# Design review: a minibinder against Pseudomonas acireductone dioxygenase

The target is acireductone dioxygenase from Pseudomonas.

Target sequence: MSYVAVYSAASPDTPNKVLTHFDDIAATLAEHGVRFERWQPSPIGQGASDAEMIAAYQMHIDALGYEAIEVVRVTGDHPQKAELRAQFLDERCYSEDEVRFFIAGQGLFSLHIGDYVYAVRCEKNDLLVIPAGIKHWFDMGENPHCVALRCFNTAQGLVPLLTGDTIARHFPGLDD

Starting binder sequence: HIRVPPIEIVFGDNPDDVRKVIALMDKRLRKLGYYLAKKKLEPDDGVLTFRPVDPDRADDIVPINLTFRH

In silico complex, binder last:
Amino acid sequence: MSYVAVYSAASPDTPNKVLTHFDDIAATLAEHGVRFERWQPSPIGQGASDAEMIAAYQMHIDALGYEAIEVVRVTGDHPQKAELRAQFLDERCYSEDEVRFFIAGQGLFSLHIGDYVYAVRCEKNDLLVIPAGIKHWFDMGENPHCVALRCFNTAQGLVPLLTGDTIARHFPGLDD
Amino acid sequence: HIRVPPIEIVFGDNPDDVRKVIALMDKRLRKLGYYLAKKKLEPDDGVLTFRPVDPDRADDIVPINLTFRH
């Protein structure tokens, strides 16, 4: 299920609230310019290539207006899953928007905005757009299952700008 | 004692989400040394009460308010 859990940044053990209804999730995130959408699933055959997955969502991708698209695939049998997970667990921001649409699986995006942390669980058919400069981290879980479209404009927009803050280590992950 | 405000959980139309979130909160609070002492569910709302397993902390409860949107 998709949800947003809202924490005081100083109180990582328990959230102040948890919202599971799409309208509540979208409205809460929109207060900070964070876009949350649910797209209609496109039929995609098993074993679909990256190009076939992109083509299946091409109209939505074009409407977003980003210059480049890639498919991100991480599964529980990936030999480097622990290293890949670790790459995203510390607090960062980016010079461009963080754009993820989930074709399959799930992930947890935690957004540090002001005095709050917004833990957003995304799953299949969810789009999340985190504006450039917003501090966040991502957890794919210990046994990941994630097939997602990643949209960006330039290679520089994929370079994490780590904040050096260890705040992420105190908050619950995807499996917590 | 400073009373901690209740955790507020608001559910949408999917009844499976209620079971999943209660299980998630139970798993998380067990790791913090709590157990589910009371569960009262009604059609439009509910209450969970978590208590510490340590009897020396008996007043350190975690109340959770549930709201069911229809």

Every structure and binding outcome discussed here is a computational prediction rather than a measurement.

## Design 1: E8V/D17I

In the event of E8V/D17I, affinity for the target will probably decrease sharply. In the binder's first strand, V8 keeps the backbone hydrogen bonds that E8 makes with target N16 and V18. In the first helix, D17 rests against target M1, whereas I17 meets target T20. Binder R69 also gains a salt bridge to target D23. These contacts do not explain so large a loss, although trading acidic side chains for hydrophobic ones may be costly where they face water. The starting binder remains the current lead.

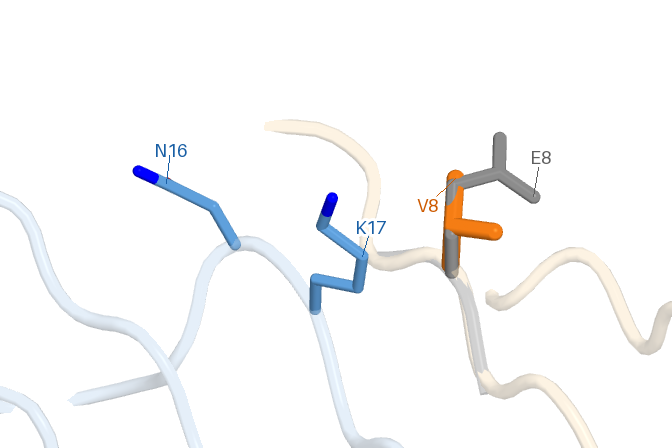
E8V beside target N16 and K17, with the old side chain in gray, the new one in orange and target residues in blue. In every panel, a dashed line is a polar contact in that particular model; the text counts only contacts that most of the models share.

## Design 2: F11K/K27S

Once F11K/K27S is introduced, the binder is predicted to bind far more weakly. In the current lead, strand residue F11 only grazes target T20, and helix residue K27 hydrogen-bonds to the backbone of target D175. The variant cannot be placed reliably on the target, so its contacts are unknown. F11 may help hold the binder's own fold together, but the effects of the two replacements cannot be separated. Both are dropped.

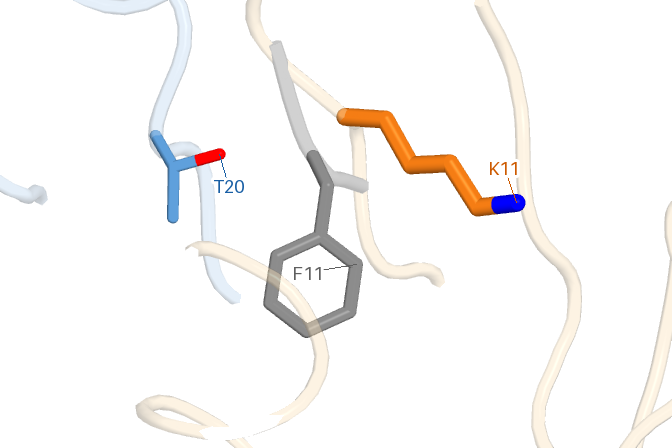
F11K beside target T20.

## Design 3: R28M

Per the model, binding after R28M moves neither up nor down relative to the current lead. From the helix, R28 hydrogen-bonds to target Y7 and the backbone of target D176, and lies against target P172. M28 gives these up and settles against target P15, while binder K27 gains contact with target D176. The new packing plausibly offsets the lost hydrogen bonds. R28 is retained.

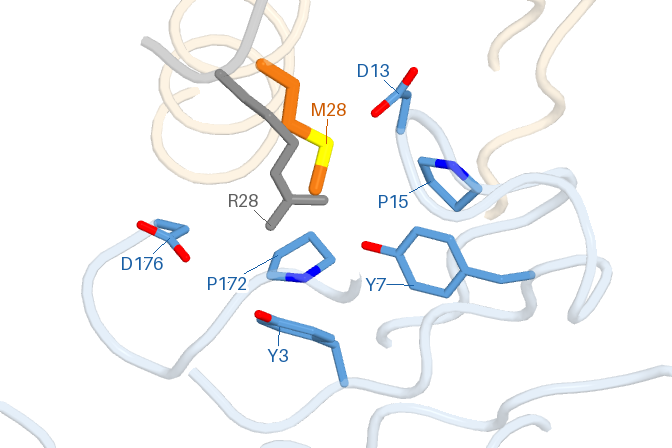
R28M among target Y3, Y7, D13, P15, P172 and D176.

## Design 4: V10L

If V10L is tested, it is expected to come out ahead of the current lead. Like valine, leucine at this strand position pairs its backbone with target V18 and T20 and sets its side chain against target L19. A further backbone hydrogen bond to target T20 disappears, as does the packing of binder R69 against target D24. The larger aliphatic side chain may cover L19 better, though no new contact confirms this. The V10L binder becomes the current lead.

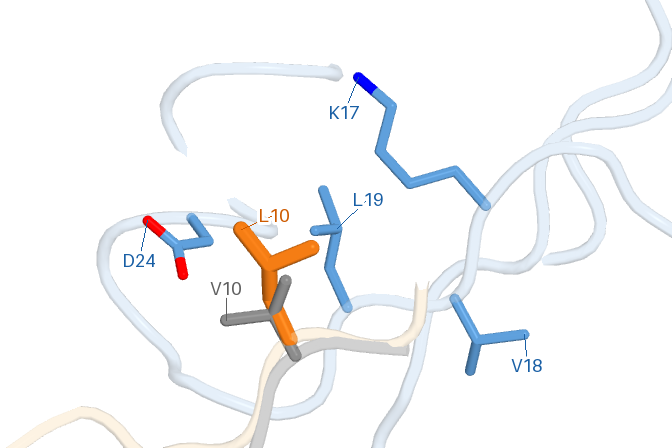
V10L with target K17, V18, L19 and D24.

## Design 5: D13S/M25R

Should the binder carry D13S/M25R, its predicted affinity will fall steeply. Binder loop residue D13 brushes target H21, while S13 has no lasting contact. On the helix, M25 sits at the edge of target P15, and R25 only skims target P15 and Y7. Little direct contact is lost, so the cost may come from bringing a charge near these rings without a salt bridge, although the serine could also contribute. Neither replacement is kept.

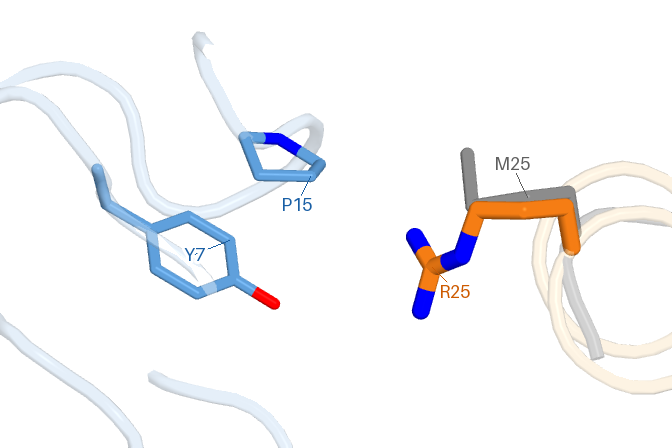
M25R near target Y7 and P15.

## Design 6: D13T/D17W

With D13T/D17W, affinity for the target will probably decrease by a wide margin. Beforehand, binder D13 lightly touches target H21 and binder D17 lies against target M1. Afterward, the prediction offers no dependable bound arrangement. Tryptophan may be too bulky for the space that aspartate occupies on the helix, but it is not tested apart from the loop replacement. The current lead stands.

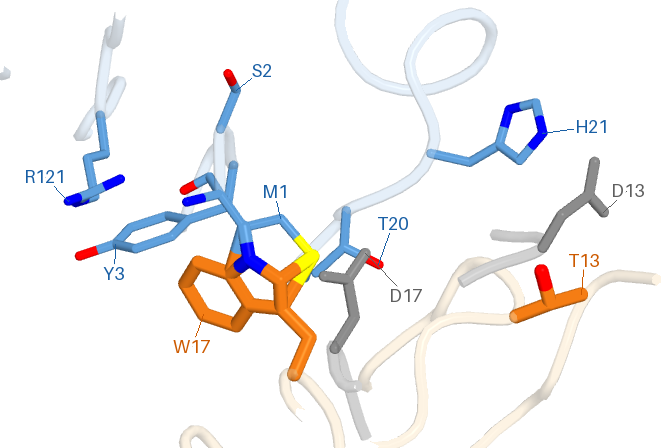
D17W and D13T with target M1, S2, Y3, T20, H21 and R121.

## Design 7: L10I/L24M

Once L10I/L24M is introduced, the design becomes a tighter binder in the prediction. I10 preserves the backbone pairing with target V18 and T20 and the contact with target L19. On the helix, M24 meets target Y3 just as L24 does. Since the partners are unchanged, any explanation is an inference: β-branched isoleucine suits a strand, and flexible methionine may fit an aromatic ring more closely. Both replacements pass into the current lead, with the credit unassigned.

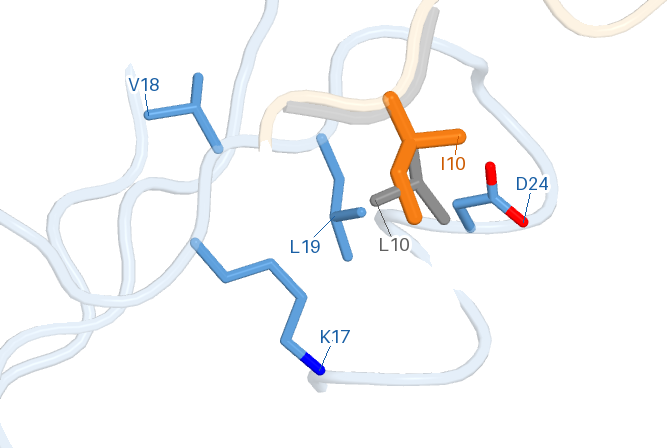
L10I with target K17, V18, L19 and D24.

## Design 8: F11W

Per the model, binding after F11W moves downward from the current lead. F11 now sits against target T20, and the larger W11 hardly reaches it. Binder I9 loses its contact with target V18, and binder R69 its salt bridge to target D24, while binder E8 and V21 pick up target K17 and V18, respectively. Such scattered changes suggest that making room for the indole shifts the way the strand is seated. F11 stays.

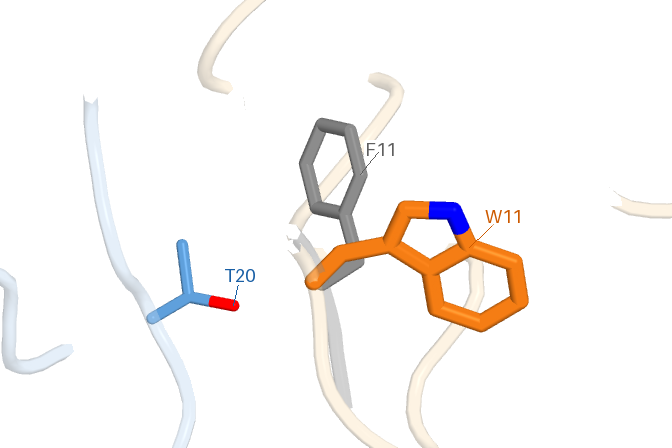
F11W beside target T20.

## Design 9: V4I/D13P

If V4I/D13P is tested, the prediction is that it comes out ahead of the current lead. Neither original loop residue holds a consistent contact with the target. I4, longer by one carbon, reaches target T14, and P13 just brushes target H21. Meanwhile binder I7 loses target P15, binder K27 its hydrogen bond to target D175, and binder R28 its packing against target D176. Added nonpolar contact at position 4, a stiffer loop at position 13, or both may outweigh those losses. The pair joins the current lead.

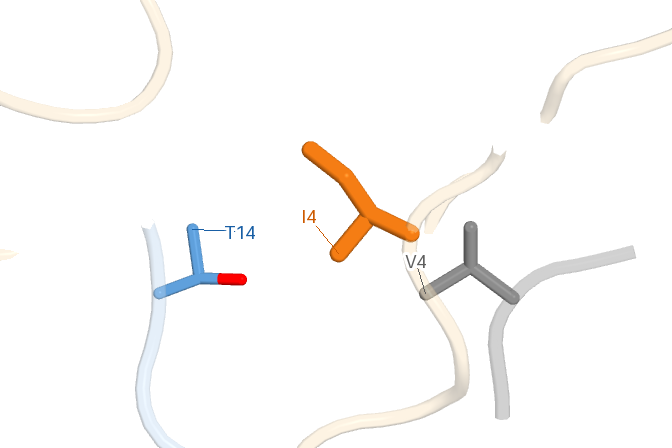
V4I beside target T14.

## Design 10: G12H/R69Y

Should the binder carry G12H/R69Y, its computed affinity will fall substantially. G12, just past the strand, makes a backbone hydrogen bond to target T20, which H12 trades for contact with target H21. In its own loop, Y69 still lies against target H21 and D24, but a hydrogen bond to D24 replaces the arginine's salt bridge.

Binder F11 and D17 both lose target T20, and gains between binder E8, I10 and K27 and target K17, T20 and D175, respectively, do not make up the difference. A side chain at position 12 may disturb the fit around T20, though R69Y could share the blame. Both replacements are discarded.

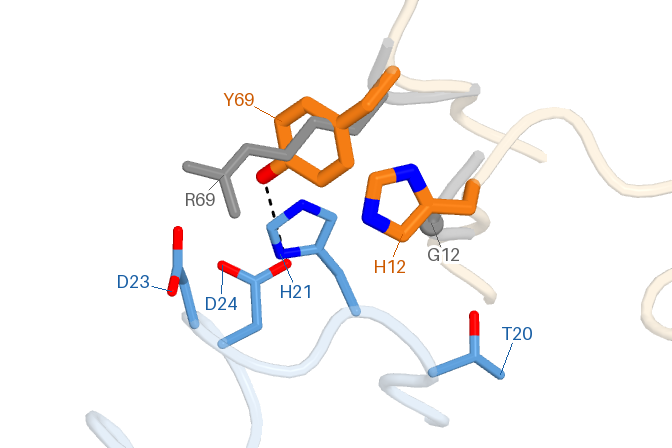
R69Y and G12H with target T20, H21, D23 and D24.

## Design 11: I10Y/G12P

In the event of I10Y/G12P, affinity will probably decrease greatly. Y10 retains the strand pairing and the contact with target L19, adding contact with target K17 and a backbone hydrogen bond to target T20. P12 rests on target T20 and H21 but loses the glycine's hydrogen bond, and binder D17 again leaves T20. Proline lacks an amide hydrogen and restricts the backbone, which may suit this loop poorly; the bulk of tyrosine could also matter. The current lead is unchanged.

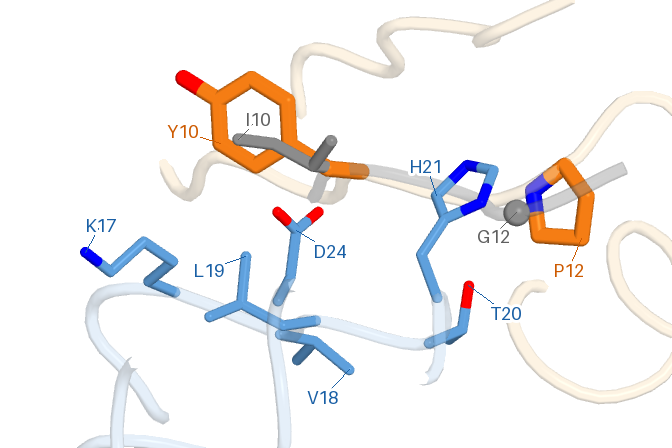
I10Y and G12P along target K17, V18, L19, T20, H21 and D24.

## Design 12: I10V/F11L

Once I10V/F11L is introduced, the binder is modelled as neither tighter nor weaker. V10 keeps the backbone pairing and target L19, and L11 takes over the contact with target T20. Binder D17 switches from packing against T20 to hydrogen-bonding with it, binder P13 settles onto target H21, and binder K27 regains its bond to target D175. Since valine trails leucine in design 4, L11 or these adjustments may be compensating for it. The current lead keeps I10 and F11.

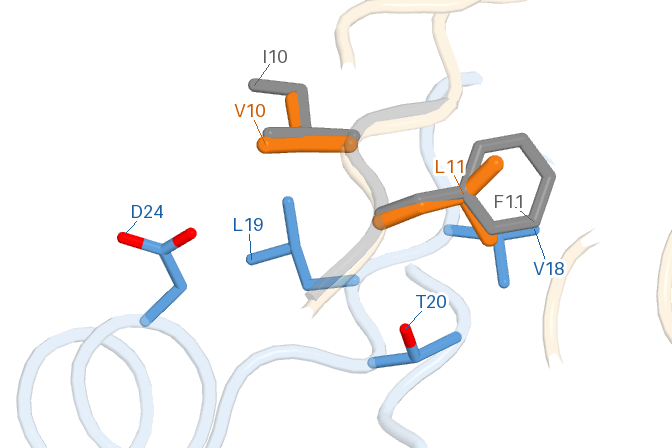
I10V and F11L with target V18, L19, T20 and D24.

## Design 13: K27M

Per the model, K27M moves binding neither up nor down. In the current lead, K27 has only a glancing contact with target D175, and M27 has no stable partner on the target. Binder D17 also slips off target T20, without evident cost. The lysine's hydrogen bond comes and goes across designs, which suggests that this helix position is peripheral. K27 is left in place.

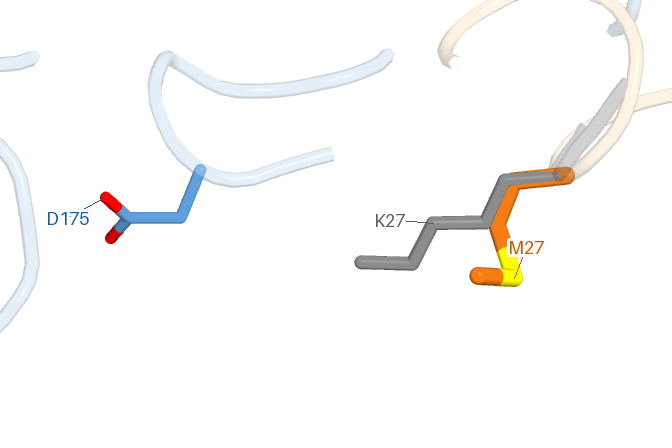
K27M near target D175.

## Design 14: I4V/M24L

If I4V/M24L is tested, it is expected to finish behind the current lead. Both replacements restore starting residues. V4 no longer reaches target T14, L24 still meets target Y3, and binder I7 recovers target P15. The result supports keeping I4 and M24 together, as the current lead does, without showing which matters more.

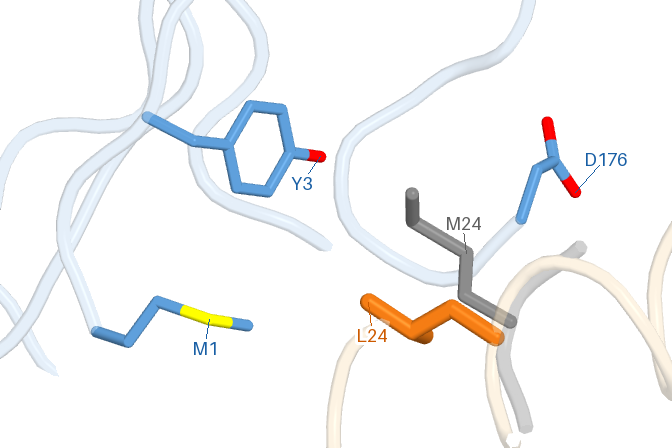
M24L with target M1, Y3 and D176.

## Design 15: E8D

Should the binder carry E8D, its predicted affinity will hold steady. D8 forms the same backbone hydrogen bonds with target N16 and V18 as E8. This strand position appears to work through its main chain, so shortening the side chain while keeping its charge changes little. E8 is retained.

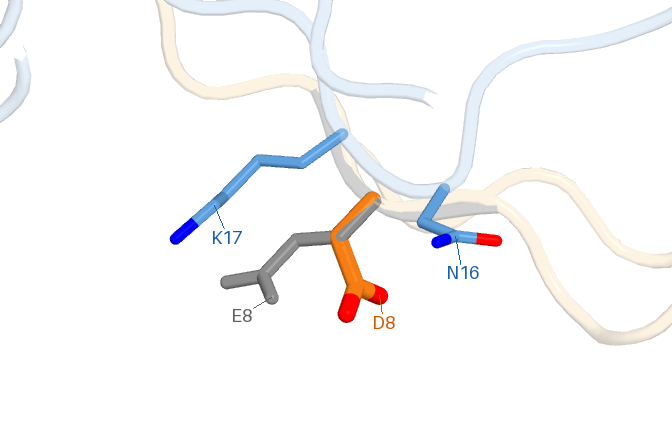
E8D beside target N16 and K17.

## Design 16: I7Q/D17E

With I7Q/D17E, affinity for the target will probably drop a long way. In the current lead, strand residue I7 covers target T14, and helix residue D17 fits against target M1 and T20. The variant yields no trustworthy placement on the target. Polar glutamine may spoil a hydrophobic contact, or the longer glutamate may not fit where aspartate does. Neither replacement goes forward.

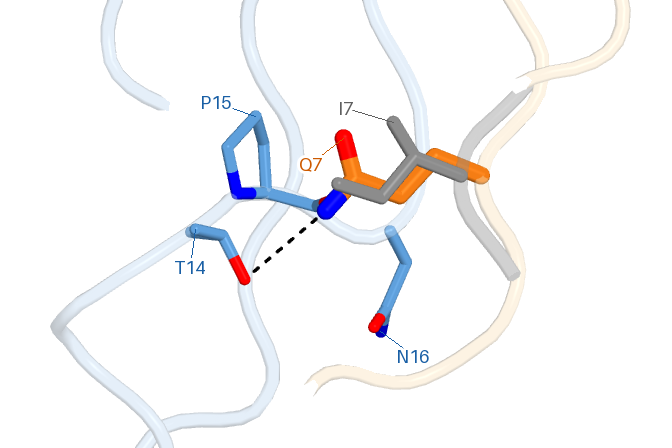
I7Q near target T14, P15 and N16.

## Design 17: R69D

Once R69D is introduced, the binder is predicted to bind about as tightly as before. R69 lies against target H21 and D24 and forms a salt bridge with the latter, whereas D69 merely grazes H21. Tolerance of a charge reversal suggests that the bridge contributes little, perhaps because water competes for it. It also makes G12H the likelier culprit in design 10, although tyrosine may bring its own penalty. R69 stays in the current lead.

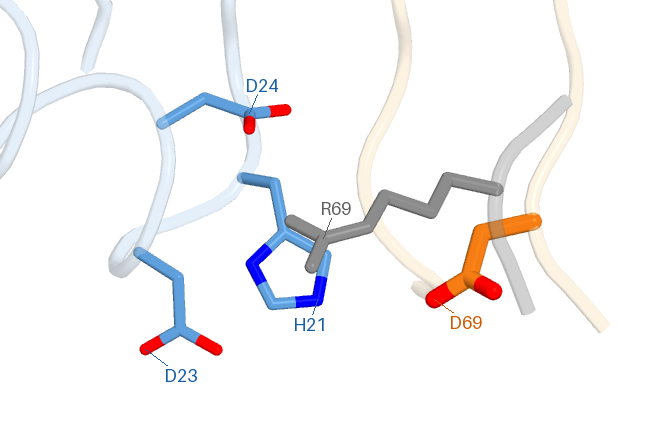
R69D near target H21, D23 and D24.

## Design 18: L32A

Per the model, binding after L32A moves sharply downward. Helix residue L32 rests against target D13, and alanine is too short to hold that contact. Binder I4 also loses target T14, and binder R69 its packing against target D24, while binder I7 and R28 regain target P15 and D176, respectively. This single replacement ties the loss to the leucine side chain, whose bulk may both cover the target's D13–T14 loop and help position binder I4. L32 is kept.

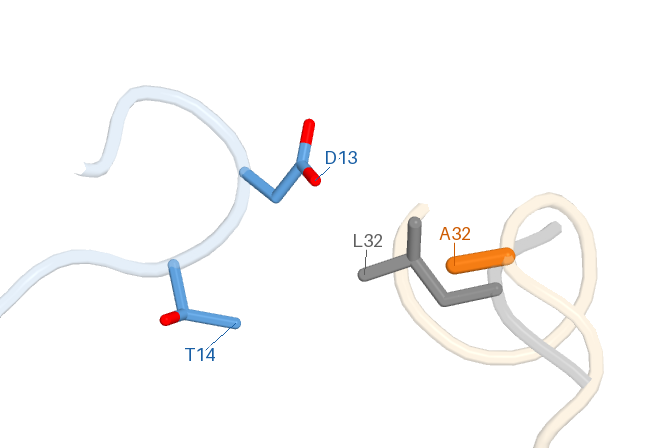
L32A beside target D13 and T14.

## The final design and what the target wants

The best binder overall is design 9, which differs from the start by V4I/V10I/D13P/L24M. It is predicted to bind far better than the starting binder, and its interface is modelled with confidence.

Final binder sequence: HIRIPPIEIIFGPNPDDVRKVIAMMDKRLRKLGYYLAKKKLEPDDGVLTFRPVDPDRADDIVPINLTFRH

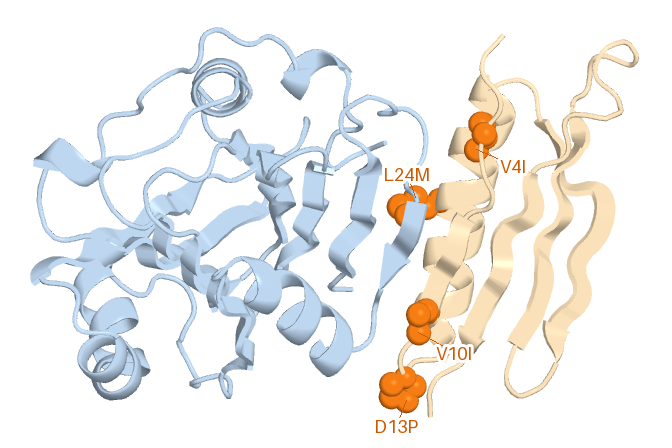
The whole final complex, with the target in pale blue, the binder in pale orange and the side chains that differ from the start as orange spheres.

The predictions favor a binder strand that pairs with target residues N16 to T20 through the backbone of positions 8 and 10. Position 8 accepts either acidic residue. Position 10 does best with leucine or isoleucine against target L19, with binder I9 on target V18 and phenylalanine at position 11 on target T20; leucine also serves there alongside V10. Glycine is the safest choice at position 12, where its backbone bonds to T20, and the best design follows it with proline.

Beside that strand, the predictions favor sizeable hydrophobic side chains over the target's D13–P15 loop, supplied by binder I4, I7, M25 and L32. Of these, only L32 is shown to matter by a single replacement. The helix also sets M24 against target Y3, and D17, K20 and V21 around target M1. The charged residues at binder positions 27, 28 and 69 can each be exchanged with little predicted effect.

The predictions argue most directly against shrinking binder L32 to alanine or enlarging F11 to tryptophan. Paired replacements give less specific warnings against a positive charge at position 11 or 25, a polar residue at 7, and any departure from G12 or D17.